The surface this antibody Fv covers on its target, a translation factor, is a patch of strands and loops where aromatic and aliphatic side chains lie among charged ones.

Target: MSFLKRLFRRSGEIASKKPVGKFKVDSVLDDGAISGEVLDGIIYSGYKLKPKGKKIVVPIMKIMRGKEEIEFAIEYDRVILLPEDKLKVEEGEILEVYAS

Starting binder: VH: EVQLQESGPSLVKPSQTLSLTCSVTGDSVTRQGWSWIRKFPGNKLEYMGYILPSGSTEYHPSLKSRISITRDTSKNQYYLQLNSVTTEDTATYYCASFLGDVWGAGTTVTVSS VL: DIVLTQSPATLSVTPGDSVSLSCRASQSVGKHLHWYQQKSHESPRLLIKYISKLASGIPSRFSGSGSGTDFTLSINSVETEDFGMYFCQQITITSMTFGGGTKLEIK

Backbone model:
């Protein structure tokens, strides 16, 4: 096990590789931003999005509610997530959220 | 599994600063949000404030002028400072995860001359 | 700021009774209303999150309902371990409050 893997195991939930939240996609905007709803858990800025069945994991750079940047979103919040890189996702898709 | 433990003085004099520590095990103090909550005599709870993974804080409006929540990543701890305490600050103080699924055991602080 | 008013302040019951505890918000909290239990000499324990979702490990005799400003915690057939304090709580990005609590005690 590499030194980095040991550090992530000691920092908690990363070692289990379980998502800490779920996000349902409503729409994908022109700049790659993703509009939708938090279905479960909590999303903080800096958490990562993962489409199910894909290896790609992309950090969330910003969370927007309307025109306001916010630092967390919890279940039932409808927000726009700005990922670091564009994700290939579809309306109605449920994305997994990981703490790191 | 995440565990939280409060530590600090049990007695503080009026006008002094109350300083408490929450030790976090089983997760990094920077990976999620953490809260301070207190319970007064008479079984009333007050949500004092929180610190987010970004380091940003929010405080109950009634405490905003005298409260500070900070953290130390190297010790995996976060802290409460409450300035200019009065006897009305006598309470049991809890640290908790932001969503409230994990709580410390609590520490009782009496403010008295 | 948002005020949560719980009633009754004290509820005296016999084990086996079914009870309902009320929480009323001064303005809408959407679905962001949670319930906690606190027994003597213990820390608060999350019971119900988001009005009606049972927290992990909570028995199914607990349930939550309501919307907007009016919320109810129900306990079907109270057991001896259920006596203690019950608090509702809301936390939004701009507000963080607890209700005044209901004491559930043995008759």
């Amino acid at each position: 096990m590499s030194f980095l893997k040991r550090l992530f195991r000691r920092s908690g939930e990363i070692a289990s590789k379980k998502p800490v939240g779920k996000f349902k996609v409503d729409s994908v905007l022109d700049d790659g931003a993703i509009s939708g709803e938090v279905l479960d858990g909590i999303i903080y800025s800096g958490y990562k999005l993962k489409p199910k069945g894909k290896k790609i994991v992309v950090p969330i750079m910003k969370i927007m509610r309307g025109k306001e940047e916010i630092e967390f979103a919890i279940e039932y919040d409808r927000v726009i997530l700005l990922p670091e890189d564009k994700l290939k996702v579809e309306e109605g898709e449920i994305l997994e959220v990981y703490a790191s | 599994e995440v565990q939280l433990q409060e530590s600090g003085p049990s007695l503080v004099k009026p006008s002094q600063t109350l300083s408490l520590t929450c030790s976090v095990t089983g997760d990094s103090v920077t990976r999620q949000g953490w809260s301070w909550i207190r319970k007064f005599p008479g079984n009333k709870l007050e949500y004092m404030g929180y610190i987010l993974p970004s380091g940003s804080t929010e405080y109950h409006p009634s405490l905003k002028s005298r409260i500070s929540i900070t953290r130390d990543t190297s010790k995996n701890q976060y802290y409460l400072q409450l300035n200019s305490v009065t006897t009305e600050d006598t309470a049991t103080y809890y640290c908790a995860s932001f969503l409230g699924d994990v709580w410390g055991a609590g520490t009782t602080v009496t403010v008295s001359s | 700021d948002i005020v949560l008013t719980q009633s009754p302040a004290t509820l005296s019951v016999t084990p086996g009774d079914s009870v309902s505890l009320s929480c009323r918000a001064s303005q809408s909290v959407g679905k962001h209303l949670h319930w906690y239990q606190q027994k003597s000499h213990e820390s608060p324990r999350l019971l119900i999150k988001y009005i009606s979702k049972l927290a992990s490990g909570i028995p199914s005799r607990f349930s939550g309902s309501g919307s907007g400003t009016d919320f109810t915690l129900s306990i079907n057939s109270v057991e001896t371990e259920d006596f203690g304090m019950y608090f509702c709580q809301q936390i939004t990005i701009t507000s963080m409050t607890f209700g005044g609590g209901t004491k559930l005690e043995i008759k």

Binder residues are marked heavy or light, and numbering is sequential along each chain. Every structure and outcome here is computed, not measured, with each effect judged by comparing predicted interfaces. Each trial is compared with the working design, the best so far.

Q: Heavy Pro53 in CDR-H2 rests against target Tyr44, and light Lys53 in CDR-L2 forms a salt bridge with target Glu75. Do heavy Pro53Asp and light Lys53Phe make the binder stick better?

A: No, predicted binding is far worse. No reliable pose emerges. Placing a charge beside an aromatic ring and removing a salt bridge could both contribute.

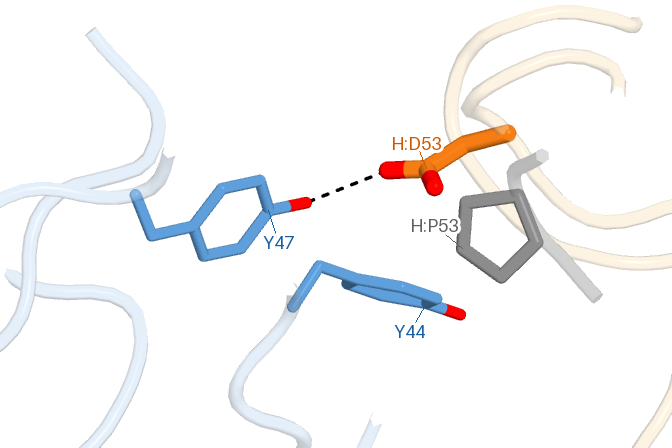
Heavy Pro53Asp is shown with target Tyr44 and Tyr47, the old side chain gray, the new one orange and target residues blue. Here and below, any dashes link polar atoms that lie close in one sampled model; the text follows the consensus of the predictions, so the two can differ.

Q: Light His32 in CDR-L1 touches target Ile74 and hydrogen-bonds to the Glu75 backbone, while light Tyr50 in CDR-L2 lies against target Glu75 and Tyr76. What do light His32Phe and Tyr50Arg do?

A: They severely impair predicted binding, leaving the binder's placement uncertain. Phenylalanine cannot make histidine's hydrogen bond, and arginine lacks tyrosine's ring; either loss may matter.

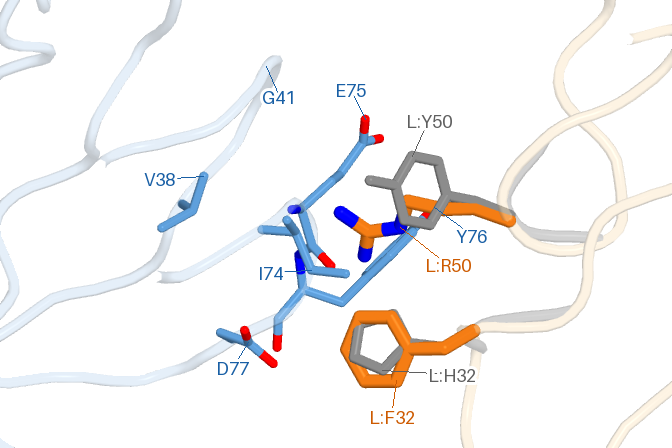
Light His32Phe and Tyr50Arg are overlaid on the earlier pose, near target Ile74, Glu75 and Tyr76.

Q: Heavy Tyr50 in CDR-H2 grazes target Phe72. Is heavy Tyr50Trp, paired with light His32Phe beside target Ile74 and Glu75, positive, negative or null for affinity?

A: Strongly negative, by prediction. Heavy Trp50 finds no lasting contact. Light Phe32 meets target Ile74 and Asp77 without the backbone hydrogen bond, and light Ile93 leaves target Phe72. The missing bond is a plausible cause, though neither mutation is tested alone.

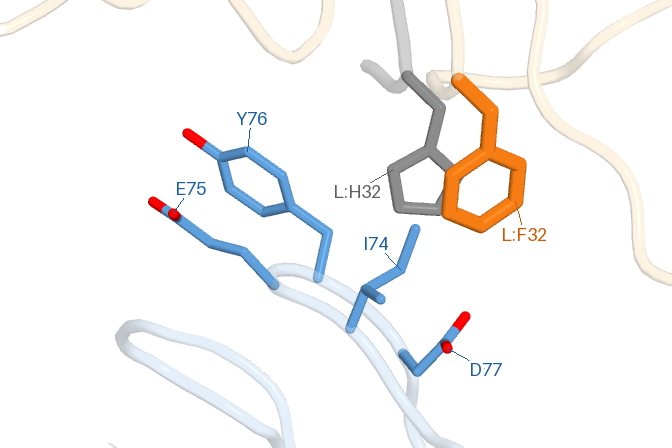
Light His32Phe appears with target Ile74, Glu75 and Asp77.

Q: Heavy Ser28 in CDR-H1 has no stable contact, whereas heavy Phe98 in CDR-H3 presses on target Ile42 and Phe72. Should heavy Ser28Gln with Phe98Tyr count as a gain-of-binding variant?

A: No, it is predicted to bind far worse. There is no dependable pose to inspect, but an added hydroxyl may suit this hydrophobic spot poorly.

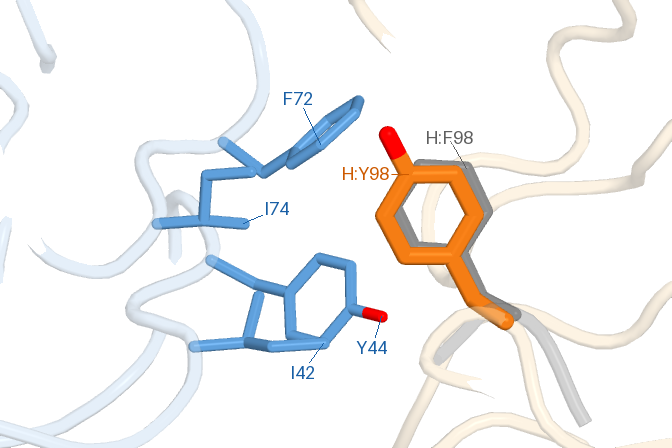
Heavy Phe98Tyr is drawn among target Ile42, Tyr44, Phe72 and Ile74.

Q: Heavy Arg31 in CDR-H1 touches target Ala99 and makes a backbone hydrogen bond to target Tyr47. Which way does heavy Arg31Trp move binding?

A: Downward: modelled binding deteriorates. Tryptophan keeps both interactions and also reaches target Ala15, so the contacts do not explain the decline.

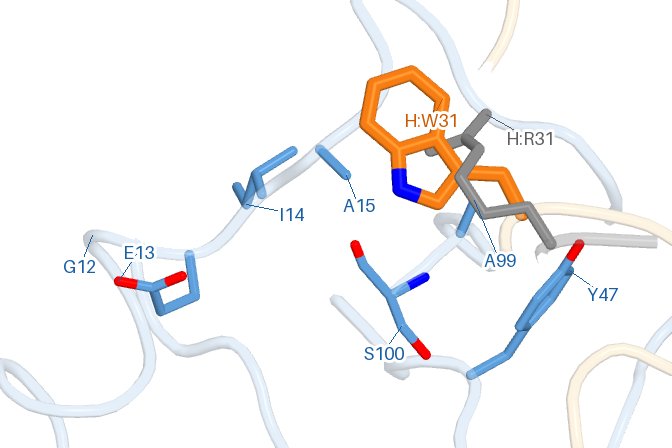
Heavy Arg31Trp is shown with target Ala15, Tyr47 and Ala99.

Q: Light Ile93 in CDR-L3 leans on target Phe72. Does light Ile93Pro tighten the binder's hold?

A: No, predicted binding stays roughly where it was. Proline contacts target Arg65 instead, perhaps an even trade. The starting binder remains the working design.

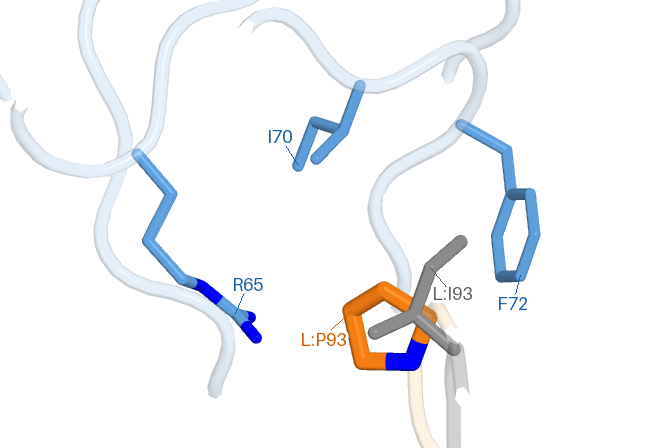
Light Ile93Pro appears beside target Arg65, Ile70 and Phe72.

Q: In CDR-H1, heavy Gly26 makes no lasting contact, while the backbone of heavy Gly33 hydrogen-bonds to target Tyr44. What do heavy Gly26Glu and Gly33Ser do to binding?

A: They impair predicted binding. Heavy Glu26 does not engage the target, and heavy Ser33 keeps the backbone bond while adding another to target Tyr44. These contacts leave the loss unexplained; an extra hydrogen bond does not guarantee a gain.

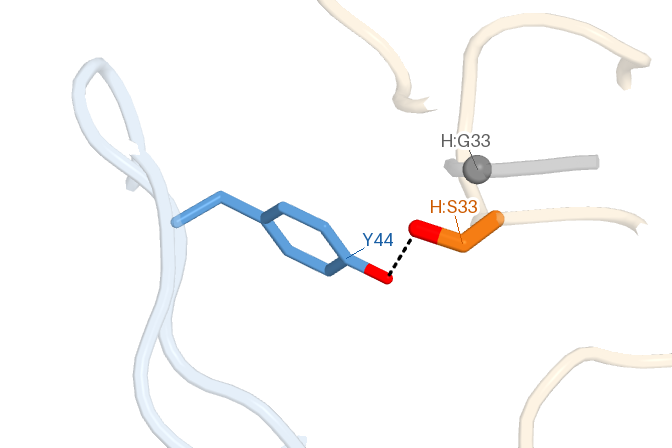
Heavy Gly33Ser is shown next to target Tyr44.

Q: Light Ile91 in CDR-L3 brushes target Ile74. How does light Ile91Phe rate for affinity?

A: Positive, by prediction, and it enters the working design. The new ring sits against target Phe72, and heavy Phe98 gains contact with target Tyr44. A larger aromatic side chain probably fills out the hydrophobic cluster between the partners.

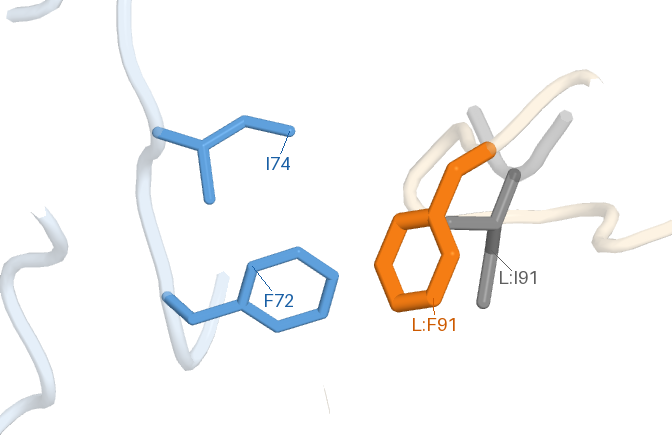
Light Ile91Phe is drawn with target Phe72 and Ile74.

Q: Heavy Tyr50 skims target Phe72, and light Lys31 in CDR-L1 lies along target Tyr76. Is heavy Tyr50Arg with light Lys31Ile a gain-of-binding variant?

A: No, modelled binding falls sharply. Heavy Arg50 now presses on target Phe72, and light Ile31 still meets target Tyr76. Contacts alone give no explanation, although burying arginine's charge could be costly.

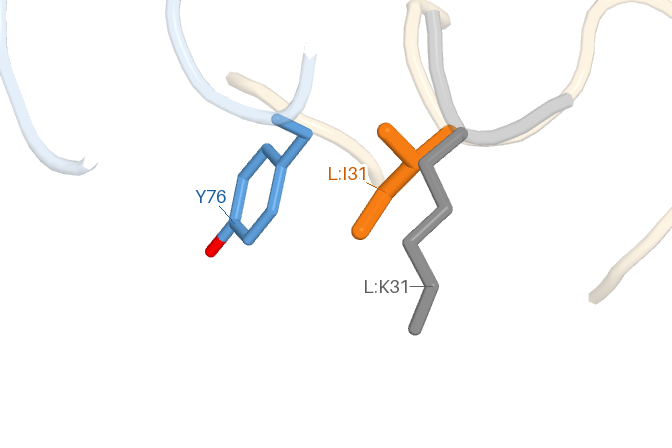
Light Lys31Ile appears alongside target Tyr76.

Q: Heavy Ser56 in CDR-H2 hydrogen-bonds to target Glu71, and light Phe91 rests on target Phe72. In which direction do heavy Ser56Asn and light Phe91Arg shift binding?

A: Steeply downward, in the prediction. Heavy Asn56 preserves the bond, but light Arg91 merely grazes target Ile74. Heavy Phe98 also leaves target Tyr44, and light His32 loses its bond to the target Glu75 backbone. Replacing a ring with a charge in the hydrophobic cluster seems the likelier cause, though the mutations are not separated.

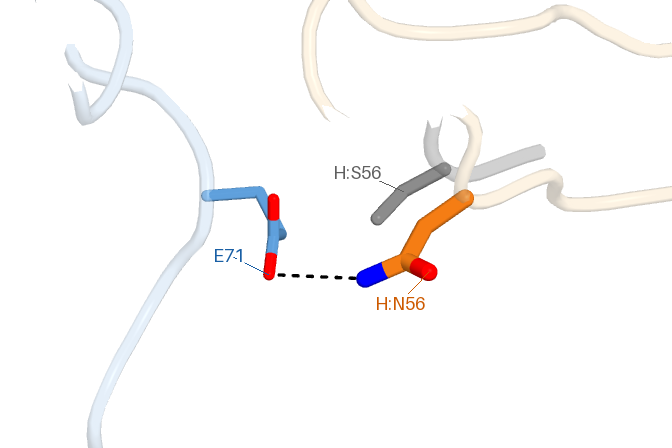
Heavy Ser56Asn is shown with target Glu71.

Q: In the working design, light Ile93 touches target Arg65, Ile70 and Phe72, while light Thr94 has no stable partner. Do light Ile93Gln and Thr94Asp make the binder stick better?

A: Yes, they improve predicted binding, and both are carried forward. Light Gln93 retains that packing and adds hydrogen bonds to target Asp77 and the Phe72 backbone. Light Asp94 forms a salt bridge with target Arg65. The pair probably succeeds by matching polar groups around the hydrophobic patch, but their separate shares are unknown.

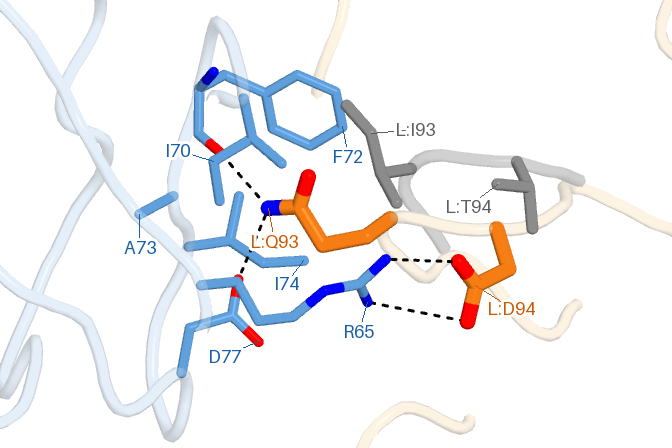
Light Ile93Gln and Thr94Asp are drawn with target Arg65, Ile70, Phe72 and Asp77.

Q: Light Gln93 lies against target Arg65, Ile70 and Phe72, bonding to Asp77 and the Phe72 backbone. What does light Gln93Pro do?

A: It greatly impairs computed binding. Proline touches only target Phe72 and makes neither hydrogen bond, although heavy Leu52 gains contact with that same ring. Proline is a roughly neutral replacement for isoleucine in the earlier trial, so its cost here probably reflects the loss of glutamine's bonds.

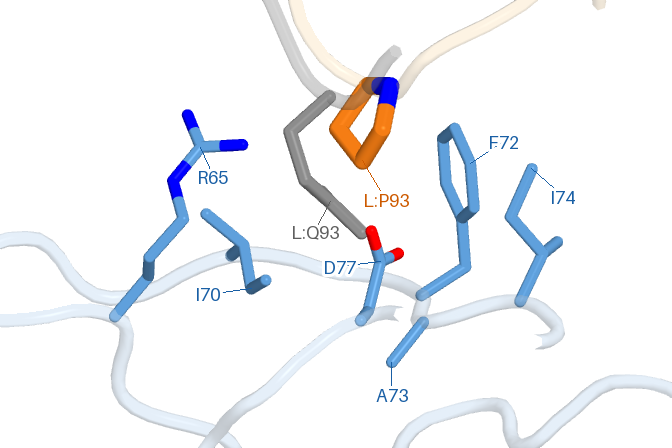
Light Gln93Pro appears among target Arg65, Ile70, Phe72 and Asp77.

Q: Light Ala55 in CDR-L2 has no persistent contact, and light Thr92 in CDR-L3 skims target Phe72. Are light Ala55Glu and Thr92Asn together positive, negative or null for affinity?

A: Positive, as modelled, and both join the working design. Light Glu55 finds no partner on the target, and light Asn92 just brushes target Phe72 and Ile74. Light Phe91 even loses packing with target Ile74, as does light Gln93 with target Arg65. The contacts do not account for this gain.

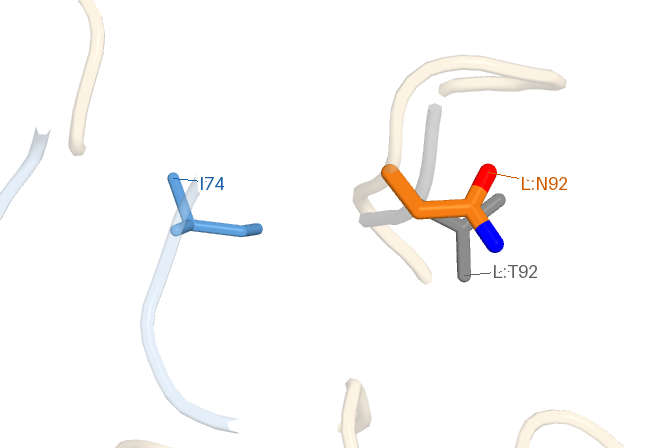
Light Thr92Asn is shown near target Ile74.

Q: Heavy Pro53 sits against target Tyr44. Should heavy Pro53Ile be considered a gain-of-binding variant?

A: No, a large loss is predicted. Isoleucine reaches target Tyr44 and Tyr47, and some contacts form elsewhere. However, target Tyr44 loses its bond to the heavy Gly33 backbone and its contact with heavy Phe98, and heavy Arg31 leaves target Ala99. Compact, rigid proline may be what lets these loops settle around the tyrosine.

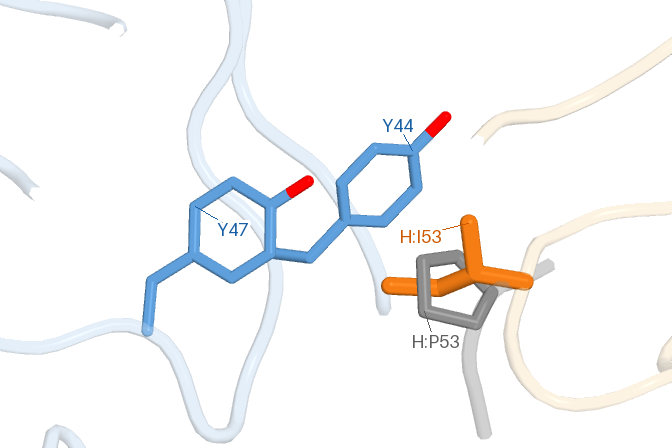
Heavy Pro53Ile is drawn beside target Tyr44 and Tyr47.

Q: Heavy Phe98 now touches target Ile42, Tyr44 and Phe72, while light Ile51 in CDR-L2 makes no lasting contact. Which way do heavy Phe98Leu and light Ile51Val move binding?

A: Downward: expected binding weakens. Heavy Leu98 no longer reaches target Ile42, and light Val51 remains unengaged. Other heavy-chain residues gain contacts, but light Gln93 loses its bond to target Asp77 and light Met96 leaves target Phe72. Leucine may be too small to stand in for the ring, though the light-chain mutation could also contribute.

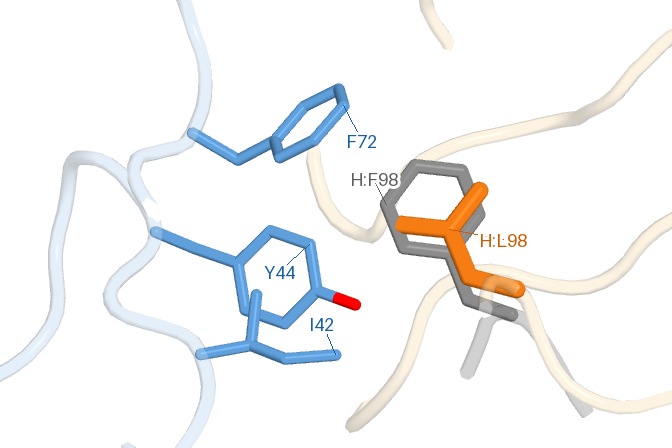
Heavy Phe98Leu appears with target Ile42, Tyr44 and Phe72.

Q: Heavy Gly33 bonds through its backbone to target Tyr44, and heavy Ser54 in CDR-H2 now grazes target Glu71. Do heavy Gly33Leu and Ser54Ile strengthen the binder's grip?

A: No, they make predicted binding much worse. Heavy Leu33 keeps the bond and presses on target Ile42, Tyr44 and Phe72, while heavy Ile54 holds no contact. Heavy Arg31, Leu52 and Phe98 lose target Ala99, Tyr44 and Ile42, respectively. A side chain at heavy position 33 may crowd its neighbours, which would also fit the serine variant, but neither mutation there is tested alone.

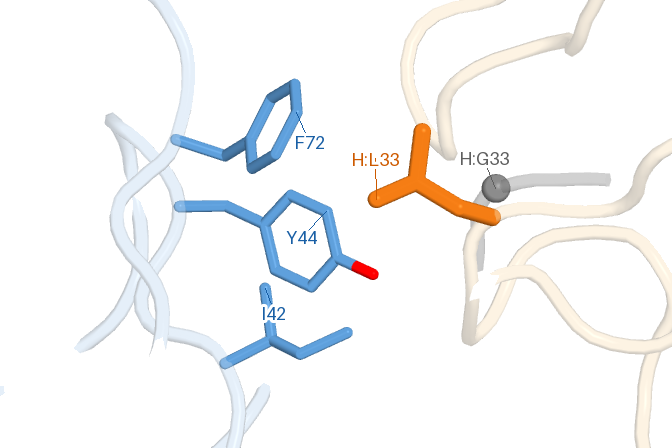
Heavy Gly33Leu is shown among target Ile42, Tyr44 and Phe72.

The best design overall carries light Ala55Glu, Ile91Phe, Thr92Asn, Ile93Gln and Thr94Asp, with the heavy chain unchanged. It is predicted to bind far better than the starting binder, and its interface is modelled with confidence.

Final binder: VH: EVQLQESGPSLVKPSQTLSLTCSVTGDSVTRQGWSWIRKFPGNKLEYMGYILPSGSTEYHPSLKSRISITRDTSKNQYYLQLNSVTTEDTATYYCASFLGDVWGAGTTVTVSS VL: DIVLTQSPATLSVTPGDSVSLSCRASQSVGKHLHWYQQKSHESPRLLIKYISKLESGIPSRFSGSGSGTDFTLSINSVETEDFGMYFCQQFNQDSMTFGGGTKLEIK

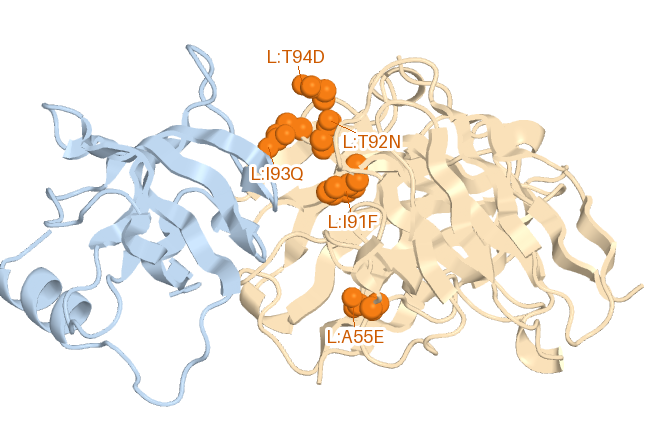
The whole final complex is shown with the target pale blue, the binder pale orange and the side chains that differ from the start as orange spheres.

Against this target, the predictions favor a hydrophobic centre over target Ile42, Tyr44 and Phe72, with phenylalanine at heavy 98 supported by heavy Leu52 and Leu99 and light Met96. Phenylalanine is also favored at light 91, although it is not among the final design's main contacts. Around target Tyr44, the preference is for compact residues, heavy Gly33 and Pro53, and arginine does better than tryptophan at heavy 31.

At the rim, the predictions favor matched polar partners: light Gln93 for target Asp77 and the Phe72 backbone, light Asp94 for target Arg65, and light His32 and Lys53 for target Glu75. Light Lys31 and Tyr50 cover target Tyr76. Light Glu55 and Asn92 are favored as a pair, for no evident reason.

The predictions, many from paired mutations, argue against adding charge or a hydroxyl to the hydrophobic centre, adding bulk beside target Tyr44, and trading the rim's hydrogen bonds or salt bridges for nonpolar contact.